# Side-chain replacements in a minibinder against a Kingella protein

The target was the zonular occludens toxin domain-containing protein from Kingella sp. SNUBH-2017.

Target sequence: MISLITGLPGSGKTNLLVHELMTRDDLKNRPLFVDGIPDLKIPTMEIPEGESMMTWHKWAPNGAVFVIGKAQRIFPFRKYGDSPECINELSFHTHKGICIFVITEHPSLIDANLRAFVGEHRHMDKTMLGSIFGFSK

Starting binder sequence: MRREFSRLFRALWKAAGDDPEAIAEANRLAQMYARYQSGIDVSDPEVKEAALEEIRASLRELLEKLRQ

In silico complex, binder last:
């Protein structure tokens, strides 16, 4: 499953991510790999030497949870050209129980084929986060 | 060293394949490793180092068992 979290800087995207990781039973006891979120204060596994989020389809363990901060760094929108192999492989790896959190400011910044695999999208606004969930930054 | 742990976990996940008990044990060790390696909940560097040594031994033992 691909979970998309969007919002401007300071909107609470990282707080929502951490809240989901801490509270959702379906995310617990799974190896966690994170890229692109500096100073994240949760235990994570290291991406294997010689690999990256671009190659996740080659090394991802069954049941892995991936978090990709500022996802446009890796999977930018392309007006022309093919998506990376790892995005094309999404349709062939759904049986591995893999969950991917894609974090970006806006959906238009990321690869269109990646957007097509999004099963869950949450957009964060400072006002909505503070009033609805009780989180404040 | 983090490189050794990365190689051990990759080999372990490969050896576990689709065996749910092997996957669960490998992921339990991964969770323990992530906790101690990050240092977030561990204030004493000697405790961290000792825990990581035990985790490495457990990884090697499980890997050997799965390859039999």

All structures and binding outcomes described here were predicted by computer, and none was measured.

## Round 1: N27→F/Q31→Y

The N27→F/Q31→Y binder was predicted to bind far more weakly than its parent, the starting design, and was discarded. On binder helix 2, N27 had rested against target P31, while Q31 had grazed target N29. The variant could not be placed reliably on the target, possibly because two aromatic rings crowded this loop.

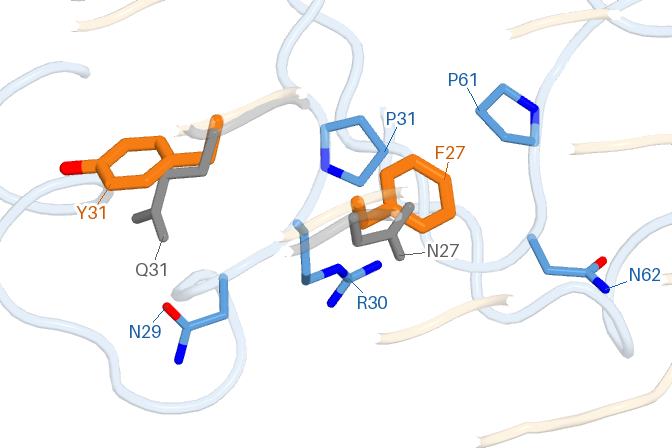
N27→F/Q31→Y overlaid on the parent's pose, with old side chains in gray, new ones in orange and target N29, R30, P31, P61 and N62 in blue. Each close-up shows one of several predicted models, with close polar atoms joined by dashes; some don't hold up in repeat predictions, and the text doesn't count them.

## Round 2: F9→L/A30→T/Q37→T

Following F9→L/A30→T/Q37→T, the target was expected to be bound far worse than by the parent, which was retained. Binder F9 and A30 had met target M45 from helices 1 and 2, and Q37 had only brushed target E46. No dependable complex emerged. Removing a ring and adding a branched polar group may have spoiled the hydrophobic fit around M45.

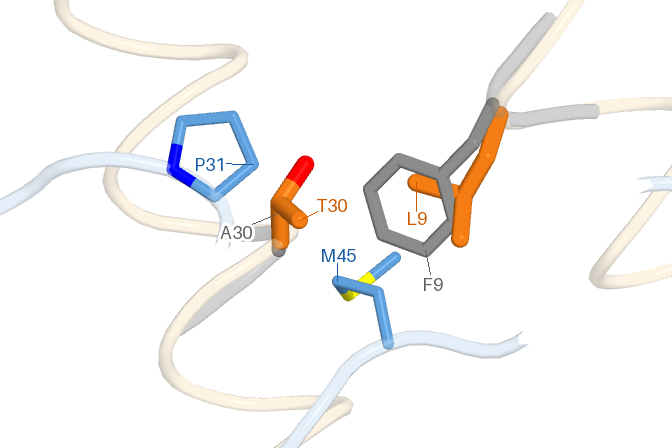
F9→L/A30→T overlaid on the parent's pose near target P31 and M45.

## Round 3: R10→L/A30→E/Y33→L

For the R10→L/A30→E/Y33→L variant, predicted binding deteriorated sharply. In the parent, R10 had touched target P48 and formed a salt bridge with target E51. Binder A30 and Y33 had contacted target M45, with Y33 also hydrogen-bonding to target E46. The variant's position was uncertain, but lost polar bonds and a charge beside M45 were plausible costs.

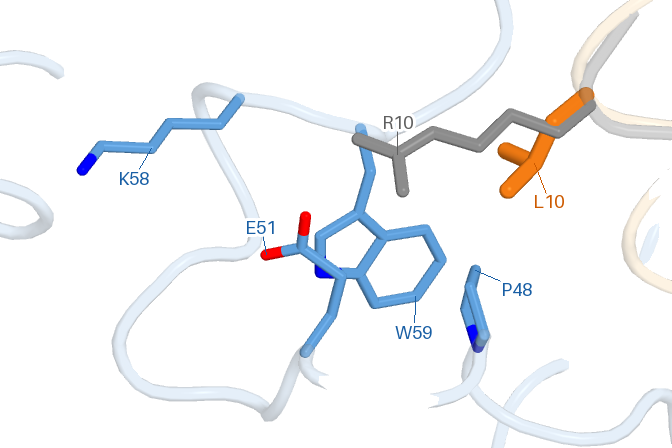
R10→L overlaid on the parent's pose near target P48, E51, K58 and W59.

## Round 4: R3→E/A34→F

The R3→E/A34→F variant was dropped, as it was modelled to bind far worse. Binder R3 had lightly touched target E49, and binder A34 had sat against target P43 and T44. With no reliable arrangement to inspect, either repulsion between glutamates or a poorly fitting rigid ring could have been responsible.

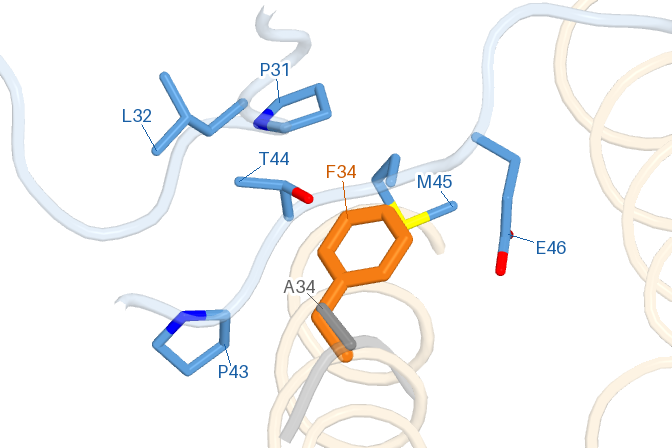
A34→F overlaid on the parent's pose near target P31, L32 and P43 to E46.

## Round 5: R2→Y/F9→V

Computationally, the binder carrying R2→Y/F9→V bound much less favorably than the parent, still the starting design. The replacements removed the binder arginine paired with target E46 and shrank the side chain facing target M45. No convincing complex formed, and the two effects could not be separated.

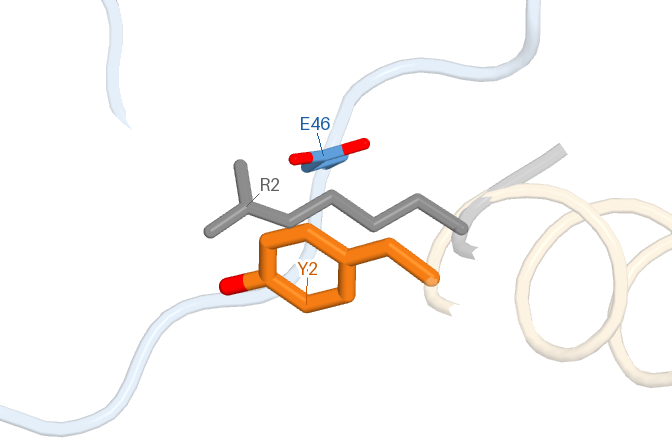
R2→Y beside target E46.

## Round 6: I23→Q/S38→V

I23→Q/S38→V in the binder produced predicted binding about equivalent to the parent's and was not adopted. Binder V38 reached target K41, I42 and P43, where serine had met only P43. However, Q23 kept little of isoleucine's contact with target N62, and binder I40 lost target I42, so gains and losses may have cancelled.

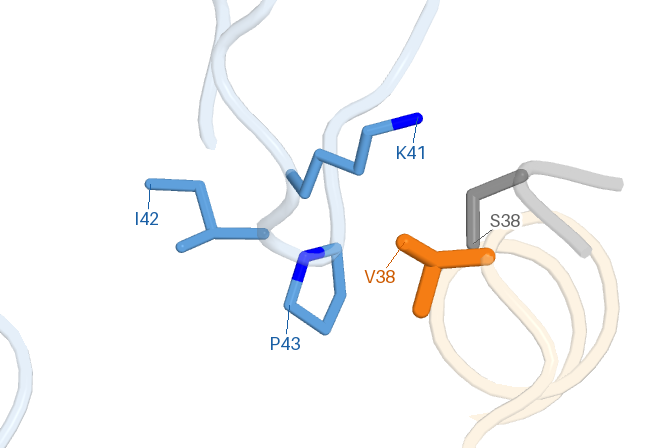
S38→V beside target K41, I42 and P43.

## Round 7: S6→R/R10→F

On evaluation, the S6→R/R10→F binder was predicted to bind more strongly, and it became the parent. On helix 1, S6 had skimmed target I47 to E49, whereas R6 formed salt bridges with target E46 and E49. F10 gave up the bridge to target E51 but settled against target F33, P48, W59 and P61. Binder Y33 lost its contact with target E46, including the hydrogen bond.

Aromatic residues and prolines offer good surfaces for a phenyl ring, which probably outweighed the lost polar bonds, although neither replacement was tested alone.

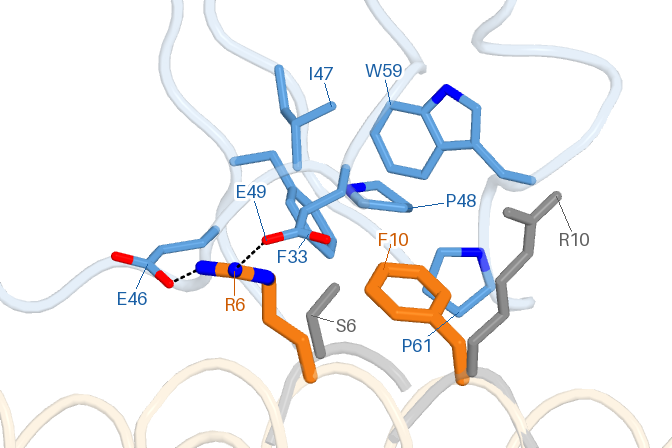
S6→R/R10→F among target F33, E46 to E49, W59 and P61.

## Round 8: R3→S/I40→P

After R3→S/I40→P, the target was expected to be bound worse than by the new parent. Binder S3 lost arginine's contact with target E49. In the binder loop after helix 2, I40 had covered target K41 to P43, but proline scarcely reached K41. Binder S38 also left target P43 and hydrogen-bonded to the target T44 backbone, apparently without making up for the lost packing.

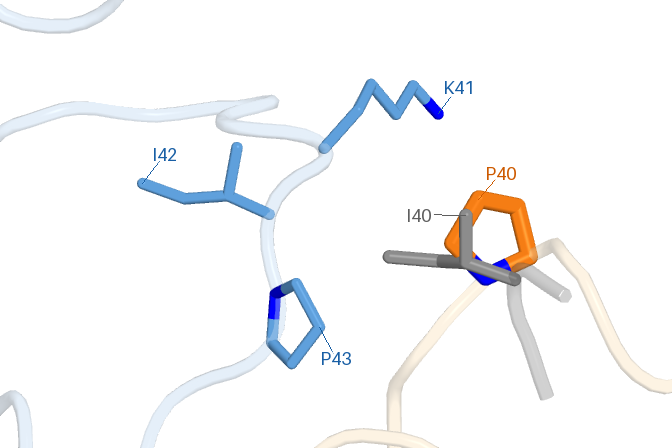
I40→P beside target K41, I42 and P43.

## Round 9: F10→L/Q31→E

For F10→L/Q31→E, modelled binding fell steeply, leaving the parent in place. Binder F10 had spanned target F33, P48, W59 and P61, while Q31 had made only glancing contact with target N29. The variant had no trustworthy placement. Leucine may have covered the patch less well than the ring, though E31 could also have contributed.

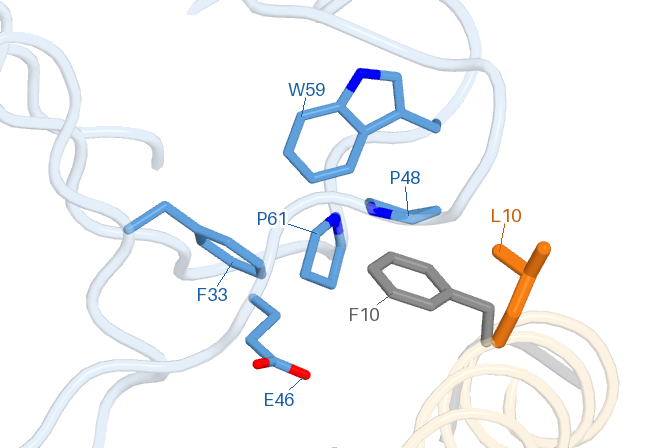
F10→L near target F33, E46, P48, W59 and P61.

## Round 10: K14→R/A34→M

The K14→R/A34→M variant was kept as the next parent, with better predicted binding. Binder M34 retained alanine's contacts with target P43 and T44 and extended to P31, L32 and M45. Position 14 made no lasting contact before or after, so the flexible, nonpolar methionine was the likelier cause. Elsewhere, binder D18 gained a hydrogen bond to target N62, while binder A30 and I40 lost target M45 and K41, respectively.

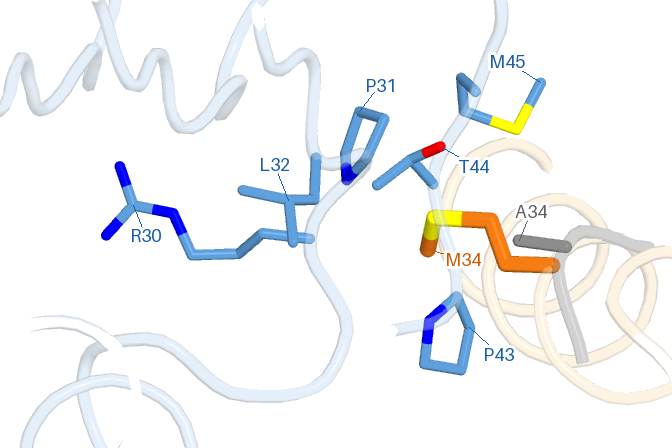
A34→M among target R30 to L32 and P43 to M45.

## Round 11: W13→M/M34→I

In the calculations, the binder carrying W13→M/M34→I bound far less favorably than the parent and was rejected. Binder W13 had covered target P31, F33, M45 and P61, of which methionine kept only the prolines. I34 lost target P31 and L32 and merely grazed P43 to M45. Hydrogen bonds from binder D18 and N27 to target N62 also disappeared. Both new side chains probably lacked reach, and fresh contacts, such as binder F5 with target M45, did not compensate.

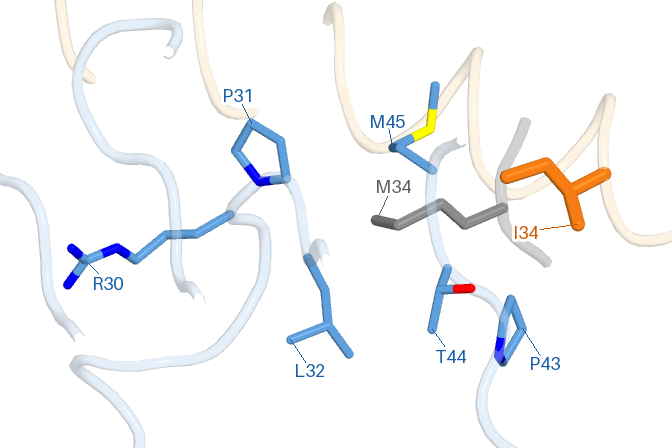
M34→I among target R30 to L32 and P43 to M45.

## Round 12: I23→V/I40→V

I23→V/I40→V gave about the same computed binding as the parent and was not carried forward. Binder V23 still met target N62, and V40 held target P43 while losing I42. Both positions thus seemed to tolerate a slightly smaller branched side chain.

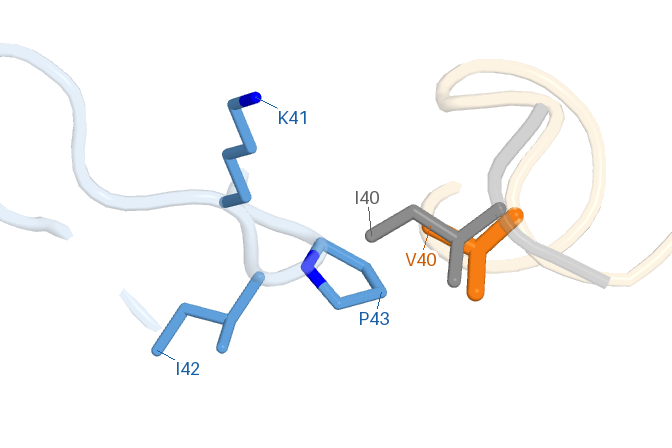
I40→V beside target K41, I42 and P43.

## Round 13: R2→E/Y33→N

When evaluated, the R2→E/Y33→N binder was predicted to bind far more weakly than the parent. An acid replaced the binder arginine that had bridged to target E46, and a small amide replaced the ring lying on target M45. No clear binding mode was found, consistent with charge repulsion, lost hydrophobic cover or both.

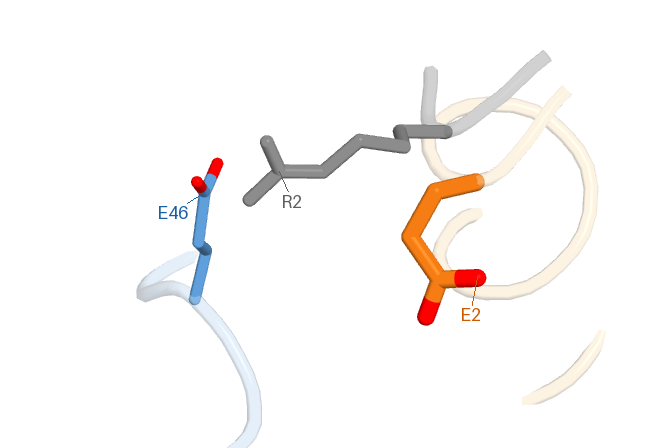
R2→E beside target E46.

## Round 14: I23→V/Q31→V/S38→A

Following I23→V/Q31→V/S38→A, the target was expected to be bound better, and this variant became the parent. On helix 2, V31 contacted target N29 and R30, where glutamine had reached only N29. V23 and A38 preserved the contacts with target N62 and P43, respectively. The added packing suggested a role for V31, although alanine's preference for helices might also have helped.

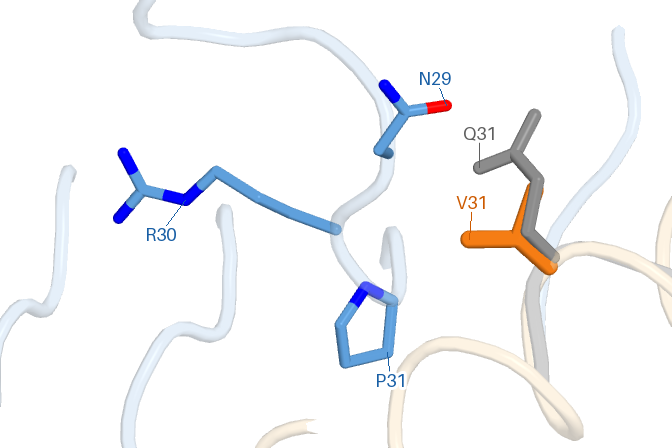
Q31→V beside target N29, R30 and P31.

## Round 15: R6→P/R35→L

For the R6→P/R35→L variant, predicted binding declined, and the parent was retained. Binder P6 touched target E46 but lost arginine's salt bridges to E46 and E49 and its contact with P48. Binder R2 also lost its bridge to E46. Closer contact of L35 with target P43 and a restored hydrogen bond from binder Y33 to E46 were apparently insufficient. Proline may also have disturbed helix 1.

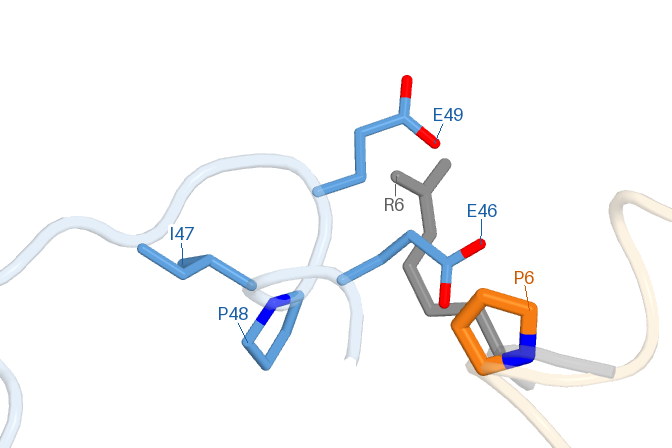
R6→P beside target E46 to E49.

## Round 16: F10→I/N27→K

The F10→I/N27→K variant was dropped for far worse predicted binding. It removed the binder's ring from target F33, P48, W59 and P61, along with the amide that touched target P31 and hydrogen-bonded to the N62 backbone. The complex could not be modelled with confidence, and either loss might have accounted for the result.

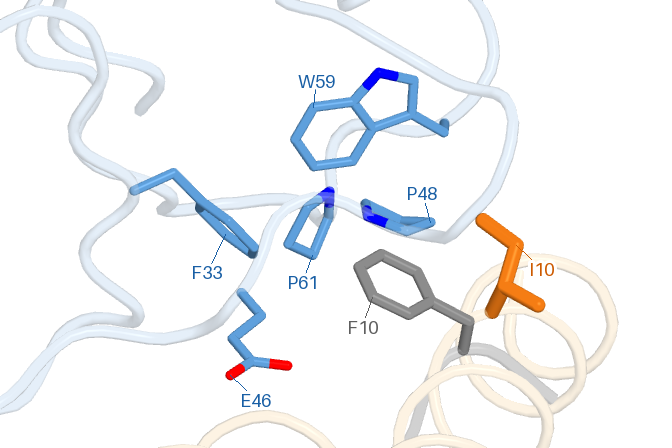
F10→I near target F33, E46, P48, W59 and P61.

## Round 17: Q37→T/S43→T/K48→L

Computationally, the binder carrying Q37→T/S43→T/K48→L bound comparably to the parent and was not adopted. These binder positions, in helix 2, the following loop and helix 3, had no persistent target contact before or after, which probably explained their tolerance.

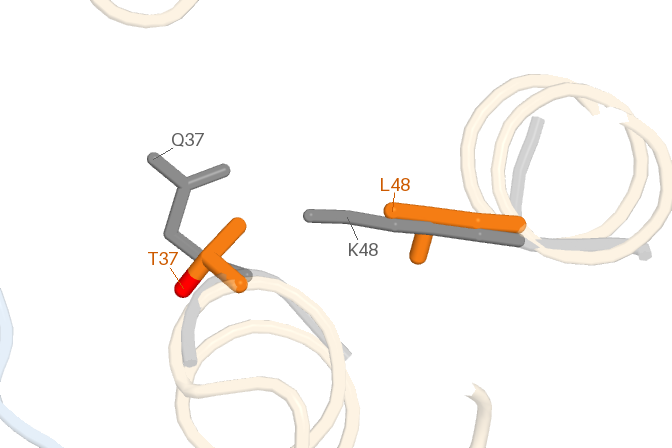
Q37→T/K48→L, with no target residue near enough to be drawn.

## Round 18: R6→N/S43→T/A57→S

R6→N/S43→T/A57→S produced predicted binding roughly equal to that of the parent, which was retained. Binder N6 exchanged the salt bridges to target E46 and E49 for a hydrogen bond to the E46 backbone, and binder A30 gained contact with target P31. Binder positions 43 and 57 stayed off the interface. The bridges from position 6 therefore appeared replaceable, pointing toward F10 as the larger contributor in round 7.

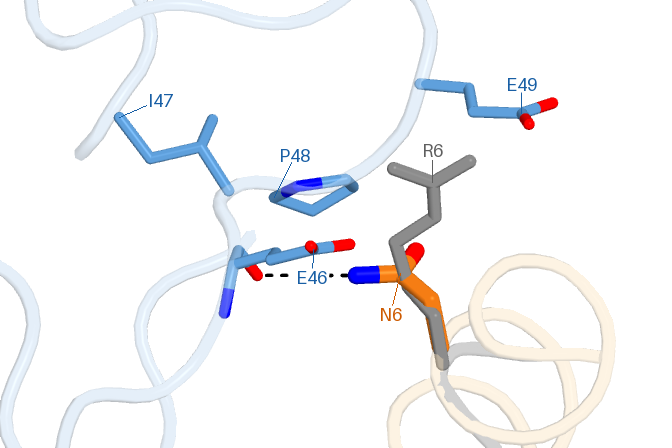
R6→N beside target E46 to E49.

## The resulting design and the target's preferences

The best design came from round 14. It carried S6→R/R10→F/K14→R/I23→V/Q31→V/A34→M/S38→A and was predicted to bind far better than the start, with a confidently modelled interface.

Final binder sequence: MRREFRRLFFALWRAAGDDPEAVAEANRLAVMYMRYQAGIDVSDPEVKEAALEEIRASLRELLEKLRQ

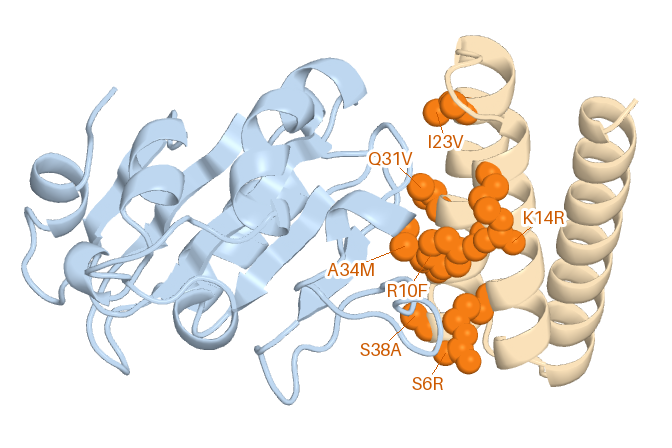
The whole final complex, with the target in pale blue, the binder in pale orange and side chains that differ from the start as orange spheres.

The predictions favored a hydrophobic center built from binder helices 1 and 2. This meant aromatic F10 on target F33, P48, W59 and P61, broad W13 across target P31, F33, M45 and P61, and long, flexible M34 between target P31 and M45. Binder F9, A30 and Y33 completed the cover of M45.

At the rim, they favored binder arginines at 2, 3 and 6 facing target E46 and E49, although asparagine also served at 6. Binder G17, D18 and N27 supplied hydrogen bonds to target N62, and compact nonpolar side chains suited binder positions 23, 31, 38 and 40.

Because replacements were always combined, individual warnings remained inferences. The predictions argued against smaller or aliphatic substitutes for the binder's rings at 9, 10, 13 and 33, a ring or branched side chain at 34, larger residues at 27 and 30, acids at 2 and 3, and proline at 6 or 40.